Engineer: The binder covers a patch of strand and neighbouring helices on a cell division protein from Pseudomonadales, possibly just one domain of it. Our starting point is a 67-residue minibinder.

Target sequence: MQYRSETMRPQLSLFEGMMAQRAMPFCAAPASVEPRPEYLSELSLSGNSEHCHLLLTPILRDLSEADDKRWLTLIAPPGSLSGNWLRDSGLNRQRVIVLHPRNDQSALELACKALGSGCSHTVITWQEKLSNAERNKLRAAASLGQAKGLNIRLGC

Starting binder: SYYIVRELKKEIIKRLGLKDEDVEIEAYVNEANDSLIYLVEVVRNGIIRYPLLTLEEVIEYIEEGQQ

A model of the two together, with the target as the first chain:
């Protein structure tokens, strides 16, 4: 077993990459692209929980291993996608963050912040229903952060 | 934690010459590995930015912000 410290990420180049994409400190990547339909994908799965999880595993694994060095961000996944499931599913957890809204914040609000921050290549939401206005908010945030939104509905 | 967020906010305000109302920091538990991720919202010259950063990245940002 190799010795290493867990208190310091060796990814100074990742931090510099985020800064190099910005004209000013704390800048997200500039949003120069119009909001387009491809900024938000929607996926509906049906079947029992076990079947849905089997379908999700390769999708999430591939996203966690993307060439883009930014985060794969999951916003408020359902309880069946627990931390234990994430550990057992083979995701590259060093490239994944899983967040839940706090206080009076909605999952949509947190997702838009994650999308627009420029720090995530993909942000996954789990909303059963999205209005056209909500879809447009997600698309606009994804365009601003040069990211992709993915909303997954589980029929189970 | 709560007191860590308050101290980081004070340092950002001090180092970047900002006002208290221009900076907001929220800490989230990253349930993928039980670490903390900070949403750092900063308003500067009318521009709002809100990167998601690890603690190490926040500290590095504060240290690099001094010029």
């Amino acid at each position: 077993m190799q010795y290493r410290s867990e208190t310091m990420r060796p990814q100074l180049s990742l931090f510099e990459g985020m800064m190099a994409q910005r004209a000013m400190p704390f800048c997200a990547a500039p949003a120069s692209v119009e909001p387009r339909p491809e900024y938000l994908s929607e996926l509906s799965l049906s079947g029992n929980s076990e079947h849905c999880h089997l379908l999700l595993t390769p999708i999430l694994r591939d996203l966690s291993e993307a060439d883009d060095k930014r985060w794969l961000t999951l916003i408020a996944p359902p309880g069946s996608l627990s931390g234990n499931w994430l550990r057992d599913s083979g995701l590259n957890r060093q490239r994944v963050i899983v967040l839940h809204p706090r206080n009076d914040q909605s999952a949509l609000e947190l997702a838009c912040k994650a999308l627009g921050s420029g720090c995530s290549h993909t942000v996954i939401t789990w909303q059963e229903k999205l209005s056209n206005a909500e879809r447009n908010k997600l698309r606009a945030a994804a365009s601003l952060g040069q990211a992709k939104g993915l909303n997954i509905r589980l029929g189970c | 934690s709560y007191y860590i967020v308050r101290e980081l906010k004070k340092e950002i305000i001090k180092r970047l010459g900002l006002k208290d109302e221009d900076v907001e920091i929220e800490a989230y538990v990253n349930e993928a590995n039980d670490s903390l991720i900070y949403l750092v919202e900063v308003v500067r010259n009318g521009i709002i930015r809100y990167p998601l950063l690890t603690l190490e990245e926040v500290i590095e940002y504060i240290e690099e912000g001094q010029q």

What holds the two together?

Analyst: The structures all come from models, and each effect on binding is predicted by evaluating a modelled interface rather than measured. The binder's first strand and following loop meet the target strand from Val96 to His100. Its other strands reach the target helix bearing Lys113, and its second helix touches target Phe15.

Engineer: Each step is compared with the parent sequence, meaning the best design so far. What does A27G/R44Q/E56L do?

Analyst: It is predicted to be damaging. Binder Ala27, in the first strand, only grazes target Arg102, while Gly27 makes a backbone hydrogen bond to it as the pose shifts. Positions 44 and 56 have no lasting contact either way. The contacts don't explain the decline, though glycine may loosen a strand.

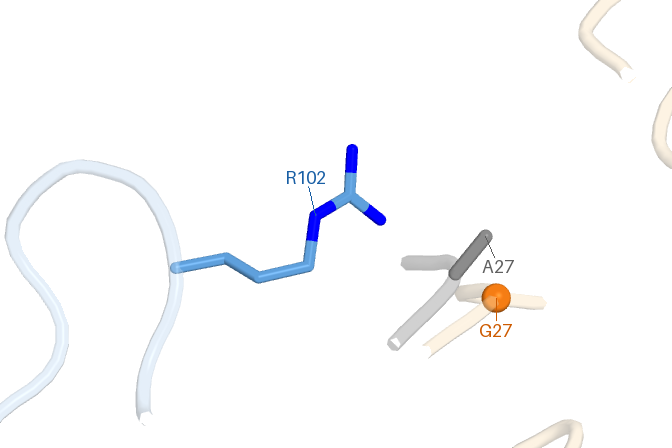
A27G beside target Arg102, with the old side chain gray, the new one orange and target residues blue. These views use one predicted model apiece and draw its polar contacts as dashes; the text follows the consensus of the predictions, so the two can differ.

Engineer: And P51E, in the third strand?

Analyst: This is a better predicted binder and becomes the parent sequence. Pro51 only brushes target Ser117 and Cys119, whereas Glu51 lies against Phe15 and Cys119. The binder repositions, its Glu26 gaining a salt bridge to target Arg102 and its Leu52 reaching Cys119. Proline has no backbone NH and suits strands poorly, so its removal may matter more than the new charge.

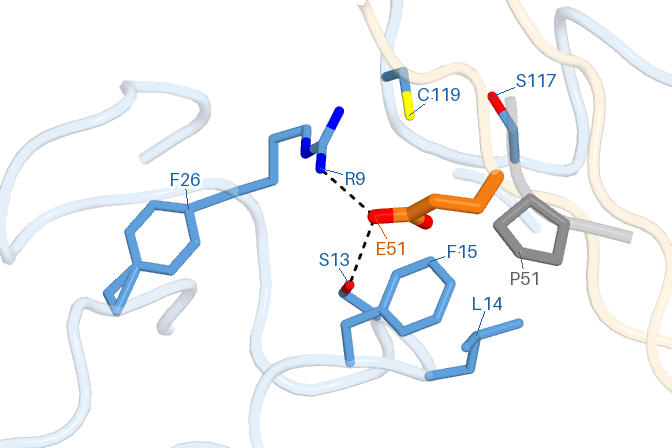
P51E near target Phe15, Ser117 and Cys119.

Engineer: What about E64A, in the second helix?

Analyst: The replacement is predicted to be tolerated, with no real change, so the parent sequence stays. Neither glutamate nor alanine holds a contact with the target here.

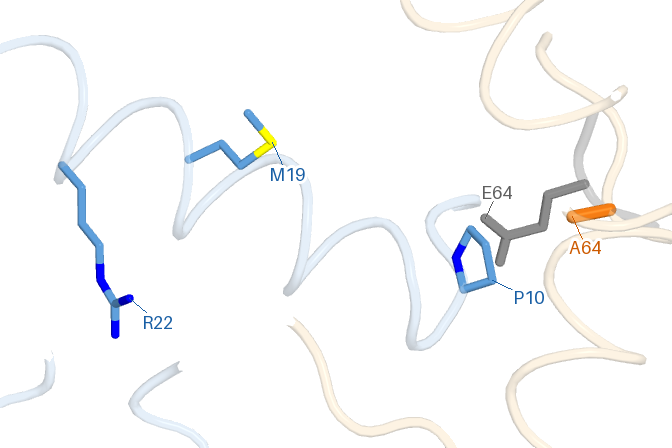
E64A with target Pro10, Met19 and Arg22.

Engineer: How does Y28K/R49G/E57Q fare?

Analyst: It is a far poorer predicted binder. In the first strand, Tyr28 rests against target Leu99, Arg102 and Leu110 and hydrogen-bonds to Gln105. Lys28 keeps the leucines and bonds to the His100 backbone, but loses Arg102 and Gln105, and the pose moves. Position 49 makes no steady contact, and 57 loses a faint one with target Arg9. I suspect the positive lysine is a bad neighbour for Arg102, though Gly49 could also weaken its strand.

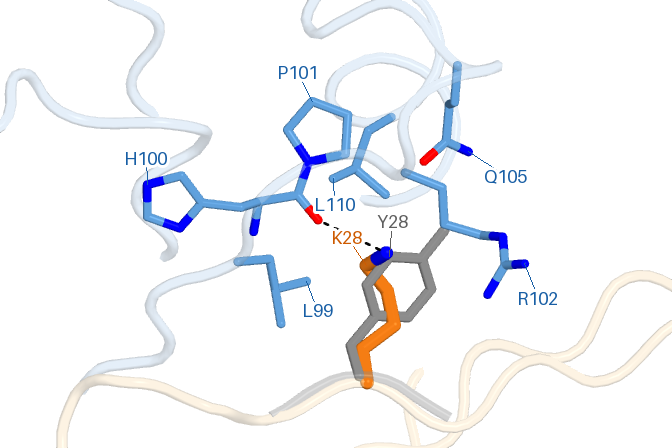
Y28K among target Leu99, His100, Arg102, Gln105 and Leu110.

Engineer: N30Q adds just one methylene in the first strand. What happens?

Analyst: That is predicted to be severely damaging. Asn30 hydrogen-bonds to the backbone of target Val96 and Val98 and lies against Ile97. With glutamine, no reliable binding arrangement emerges. Since the amide chemistry is the same, the likely issue is reach: the shorter side chain seems to place it just where both bonds can form.

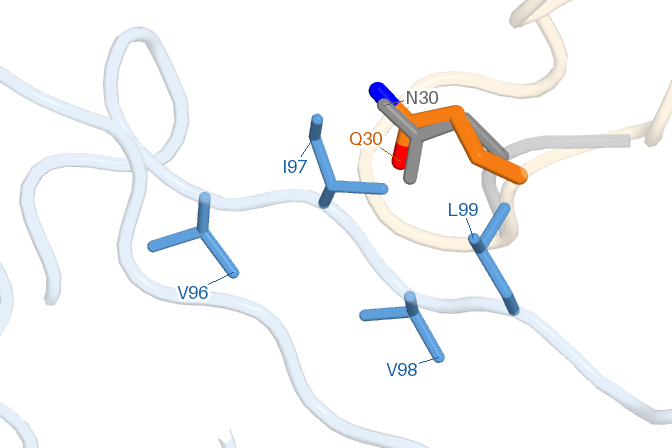
N30Q beside target Val96, Ile97, Val98 and Leu99.

Engineer: What does E57Q do alone, in the second helix?

Analyst: Predicted binding is essentially unchanged, and the replacement isn't kept. The faint touch on target Arg9 disappears and the pose shifts. This suggests that the decline with Y28K/R49G/E57Q comes from the other two replacements.

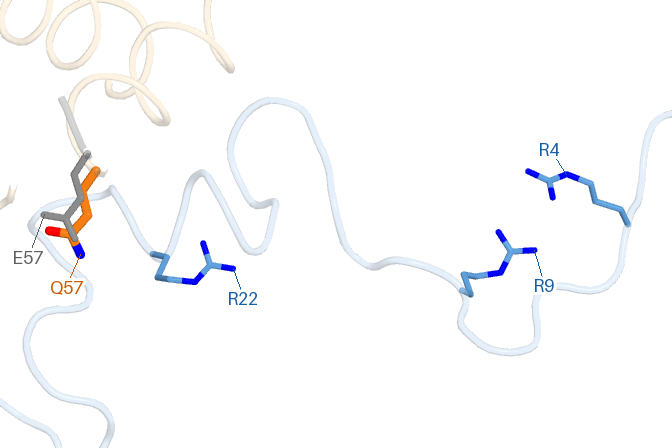
E57Q with target Arg4, Arg9 and Arg22.

Engineer: And R15H/E26P/Y28W/L52Y?

Analyst: The set is predicted to be very damaging, leaving no dependable pose. Binder Arg15 has no steady contact to lose, but Glu26 pairs with target Arg102, Tyr28 sits by Leu99 and Leu110, and Leu52 meets Ala114 and Cys119. Proline may distort the first strand, and the larger rings may crowd their sites. I can't separate those effects.

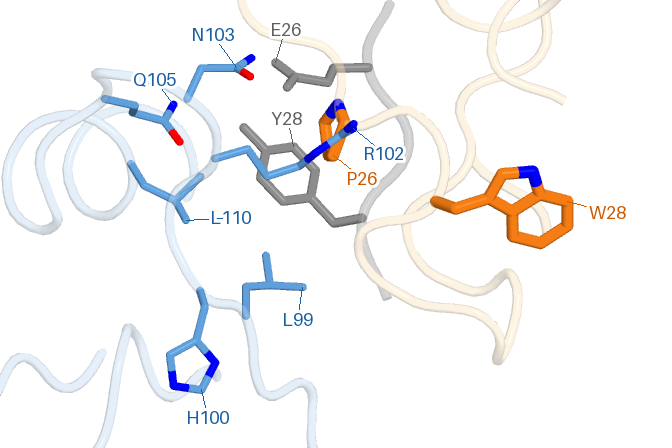
Y28W and E26P laid onto the parent's pose, near target Leu99, Arg102, Gln105 and Leu110.

Engineer: What follows from E26Q/I47V/E51A, all in strands?

Analyst: Together they are predicted to be advantageous, and all three enter the parent sequence. Gln26 still leans on target Arg102 without the salt bridge. Val47 just reaches target Met24, where isoleucine has no steady partner, and Ala51 keeps Phe15 but gives up Cys119. Elsewhere, binder Glu41 pairs with target Lys113, Ile37 reaches Leu99 and Leu53 meets Leu12. No single replacement can take the credit, but neither glutamate appears essential.

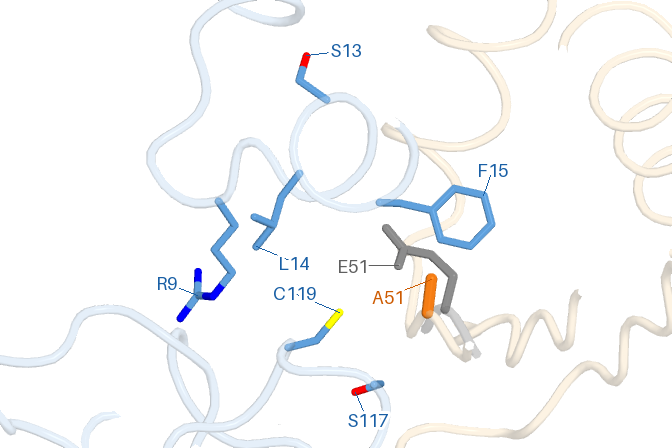
E51A near target Phe15, Ser117 and Cys119.

Engineer: How about N30E/E31D/A32M/I37L, in and around the loop after the first strand?

Analyst: That gives a poorer predicted binder. Glu30 keeps the bond to the target's Val98 backbone but loses the one to Val96, plausibly because it lacks asparagine's side-chain donor. Asp31 retains the hydrogen bonds of Glu31 to target Val98 and His100. Met32 spreads over target Leu86, Arg93, Val96 and Val98 but drops alanine's backbone bond to Arg93, while Leu37 trades target Leu99 for Trp71. The extra packing may not repay the lost bonds.

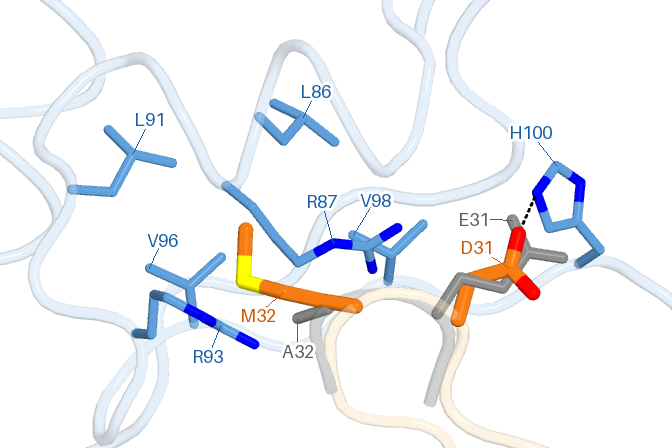
A32M and E31D with target Leu86, Arg93, Val96, Val98 and His100.

Engineer: Does E64A behave differently in the present parent sequence?

Analyst: It is again predicted to be tolerated without gain, and isn't adopted. Position 64 still has no steady partner. Binder Glu31 loses its packing against target His100, and Glu57 against Leu12, at no evident cost.

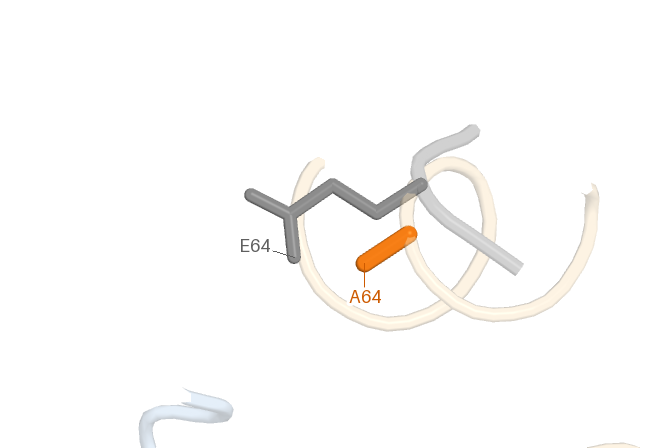
E64A, with no target residue close enough to be drawn.

Engineer: What is the outcome for G46A/L52K/L53F/E57H?

Analyst: It is a much poorer predicted binder, with no credible pose. In the parent sequence, Gly46 sits in a loop without steady contacts, Leu52 meets target Ala114 and Cys119, Leu53 meets Gln11 and Leu12, and Glu57 also touches Leu12. Putting a charge against the small, nonpolar partners of position 52 is one plausible cause among several.

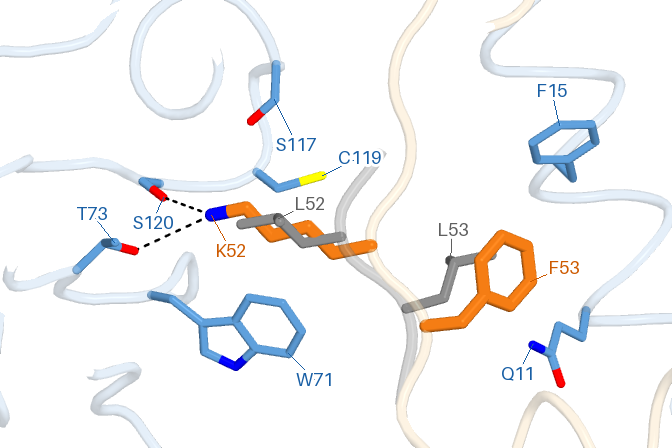
L52K and L53F near target Gln11, Phe15, Trp71 and Cys119.

Engineer: And Y28E/R49L/L53I?

Analyst: These are predicted to be strongly damaging. Glu28 forms a salt bridge with target Arg102 but abandons tyrosine's contacts with Leu99, Leu110 and Gln105. Position 49 moves from target Met18 and Met19 to Phe15 and Met19, and Ile53 keeps Leu12 but not Gln11. The binder shifts, losing the backbone bonds from its Ala27 to target Arg102 and its Glu31 to Val98. A charge pair seems a weak substitute for the ring.

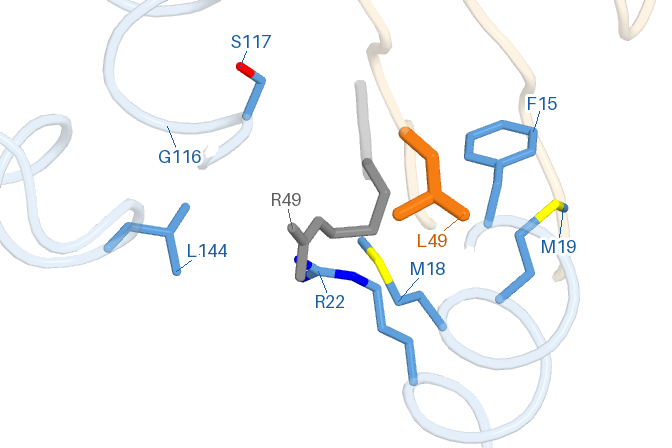
R49L near target Phe15, Met18 and Met19.

Engineer: What about Q26S/Y28F/T54K?

Analyst: The variant is a poorer predicted binder, though the drop is smaller than with the other changes at 28 so far. Phe28 preserves the packing with target Leu99, Arg102 and Leu110 but has no hydroxyl for Gln105. Ser26 loses glutamine's contact with Arg102, and Lys54, in a loop, touches target Trp71 as threonine does. Either lost contact could contribute.

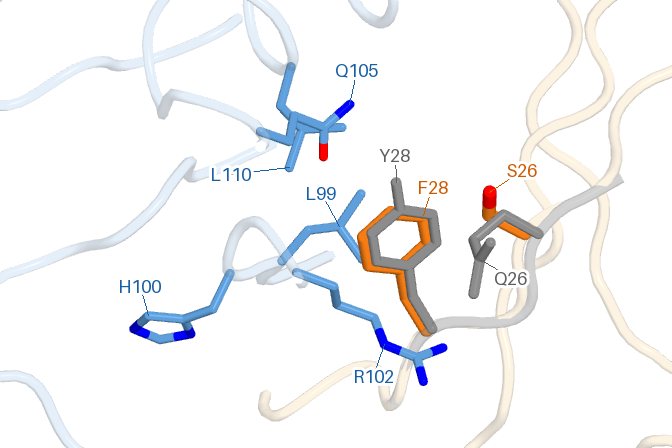
Y28F and Q26S beside target Leu99, Arg102, Gln105 and Leu110.

Engineer: How does D34G/L36P/L39V/I48T come out?

Analyst: It is a better predicted binder, and the parent sequence takes on all four. Second-strand positions 34 and 36 have no steady target contact before or after. Val39 rests against target Lys113 as leucine does, and third-strand Thr48 newly skims Leu144. Binder Arg49 even loses target Met18, and Leu53 loses Leu12. The contacts don't account for the gain, which may lie in the binder's own shape.

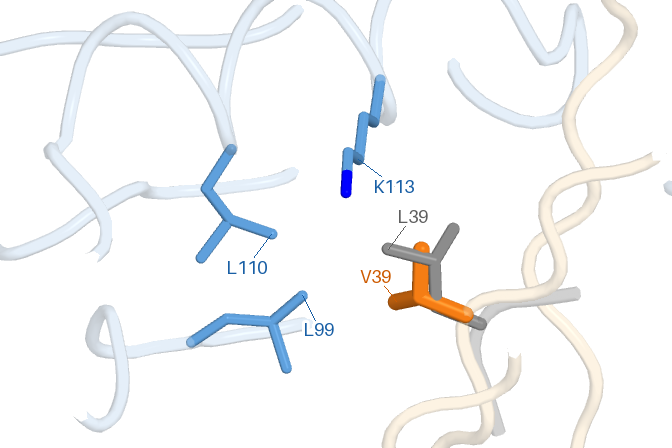
L39V beside target Leu99, Leu110 and Lys113.

Engineer: What does Y28D/I37M/L52I/E56L give?

Analyst: The combination is predicted to be highly damaging. Asp28, like glutamate there, pairs with target Arg102 at the expense of tyrosine's other contacts. Met37 keeps isoleucine's partners, target Ile97 and Leu99, and Ile52 moves onto those from Ala114 and Cys119. Position 56 stays uninvolved. The pose shifts and the backbone bonds of binder Ala27 and Glu31 vanish again, suggesting that the ring helps align the first strand.

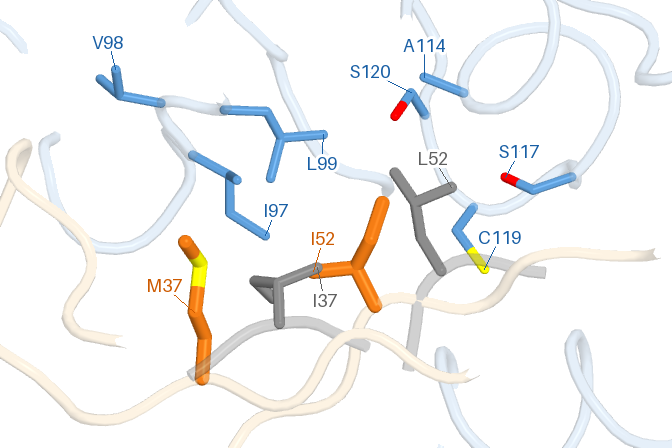
L52I and I37M near target Ile97, Leu99, Ala114 and Cys119.

Engineer: And A27P/N30L/Y61R?

Analyst: This is a far poorer predicted binder, and it finds no convincing pose. Ala27 has a backbone bond to target Arg102 that proline could disturb. Leucine's side chain cannot make the bonds of Asn30 to target Val96 and Val98, and arginine replaces the ring that Tyr61 sets against target Phe15. Given N30Q, position 30 is a strong suspect.

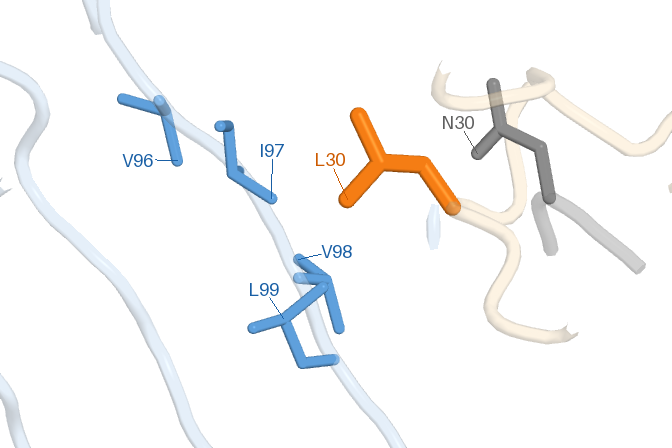
N30L beside target Val96, Ile97, Val98 and Leu99.

Engineer: What happens with A32F/V42I/L53M/Y61F?

Analyst: They are predicted to be tolerated, with no net benefit, and aren't carried forward. Where Ala32 touches target Val96 and bonds to Arg93, Phe32 also covers Leu86, Arg87, Leu91 and Val98, and its backbone bond moves to Arg87. Ile42 gains target Phe15, Phe61 keeps it, and position 53 has no steady contact either way. Covering more surface does not necessarily improve the prediction.

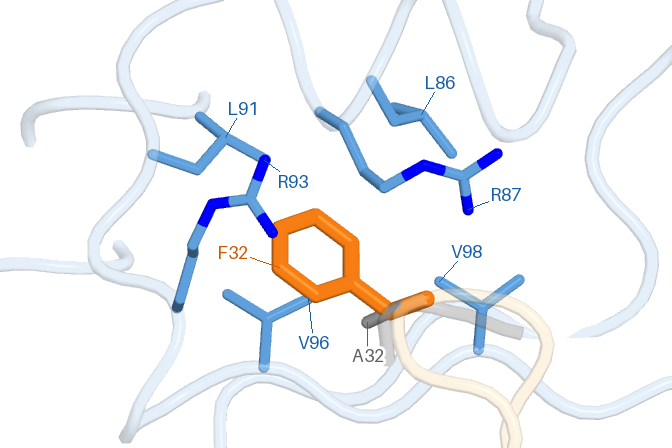
A32F among target Leu86, Arg87, Leu91, Arg93, Val96 and Val98.

Engineer: How about L16K/E31L/V39L/V42P?

Analyst: That set is predicted to be very damaging. Leu31 keeps glutamate's backbone bond to target Val98 and its packing with Val98 and His100. Binder Lys16 loses a slight touch on target Met19, which Pro42 picks up. Leu39 only grazes target Lys113, and binder Gln26 loses Arg102. These modest changes explain little, so proline in the second strand or lysine in the first helix may be upsetting the fold.

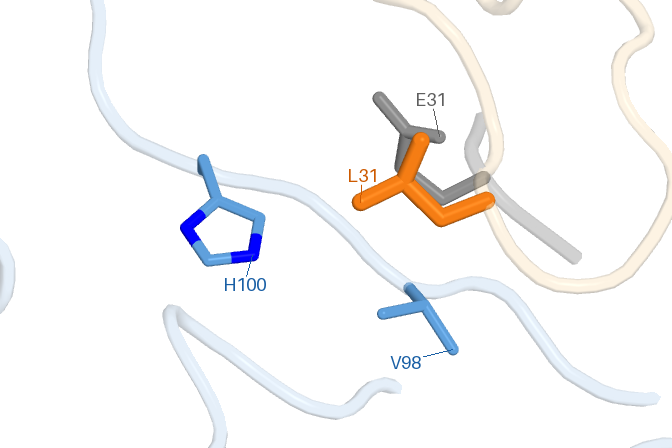
E31L beside target Val98 and His100.

Engineer: Which design is best overall?

Analyst: It is the one carrying E26Q/D34G/L36P/L39V/I47V/I48T/P51A, a far better predicted binder than the start, with a confidently modelled interface.

Final binder: SYYIVRELKKEIIKRLGLKDEDVEIQAYVNEANGSPIYVVEVVRNGVTRYALLTLEEVIEYIEEGQQ

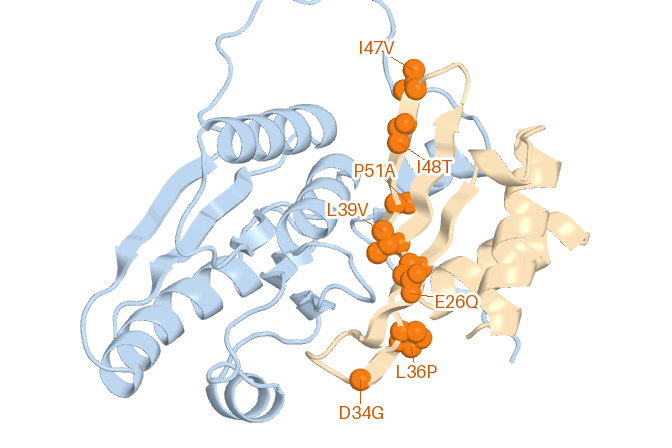
The whole final complex, with the target pale blue, the binder pale orange and side chains that differ from the start as orange spheres.

Engineer: So what does this target want from a binder?

Analyst: The predictions favor a precise fit along its Val96 to His100 strand. The clearest requirement is binder Asn30, whose short amide bonds to the target backbone. Tyr28 comes next, with a ring for target Leu99, Arg102 and Leu110 and a hydroxyl for Gln105. Every variant replacing either fares worse, though only position 30 is changed alone. Binder positions 27, 31 and 32 add backbone bonds to target Arg102, Val98 and Arg93.

Around that core, the favored design has aliphatic side chains: Ile37 against target Ile97 and Leu99, Val39 against Lys113, and Leu52 against Ala114 and Cys119. Binder Tyr50 also lies along the Lys113 helix, a ring at 61 meets target Phe15, and Glu41 and Glu60 pair with target Lys113 and Arg9.

The predictions argue against lengthening residue 30, putting a charge at 28 or keeping proline at 51. With less certainty, they disfavor lysine or tyrosine at 52 and proline at 26, 27 or 42, although proline at 36 is accommodated. Extra bulk at 32 shows no predicted benefit, and position 64 appears indifferent between glutamate and alanine.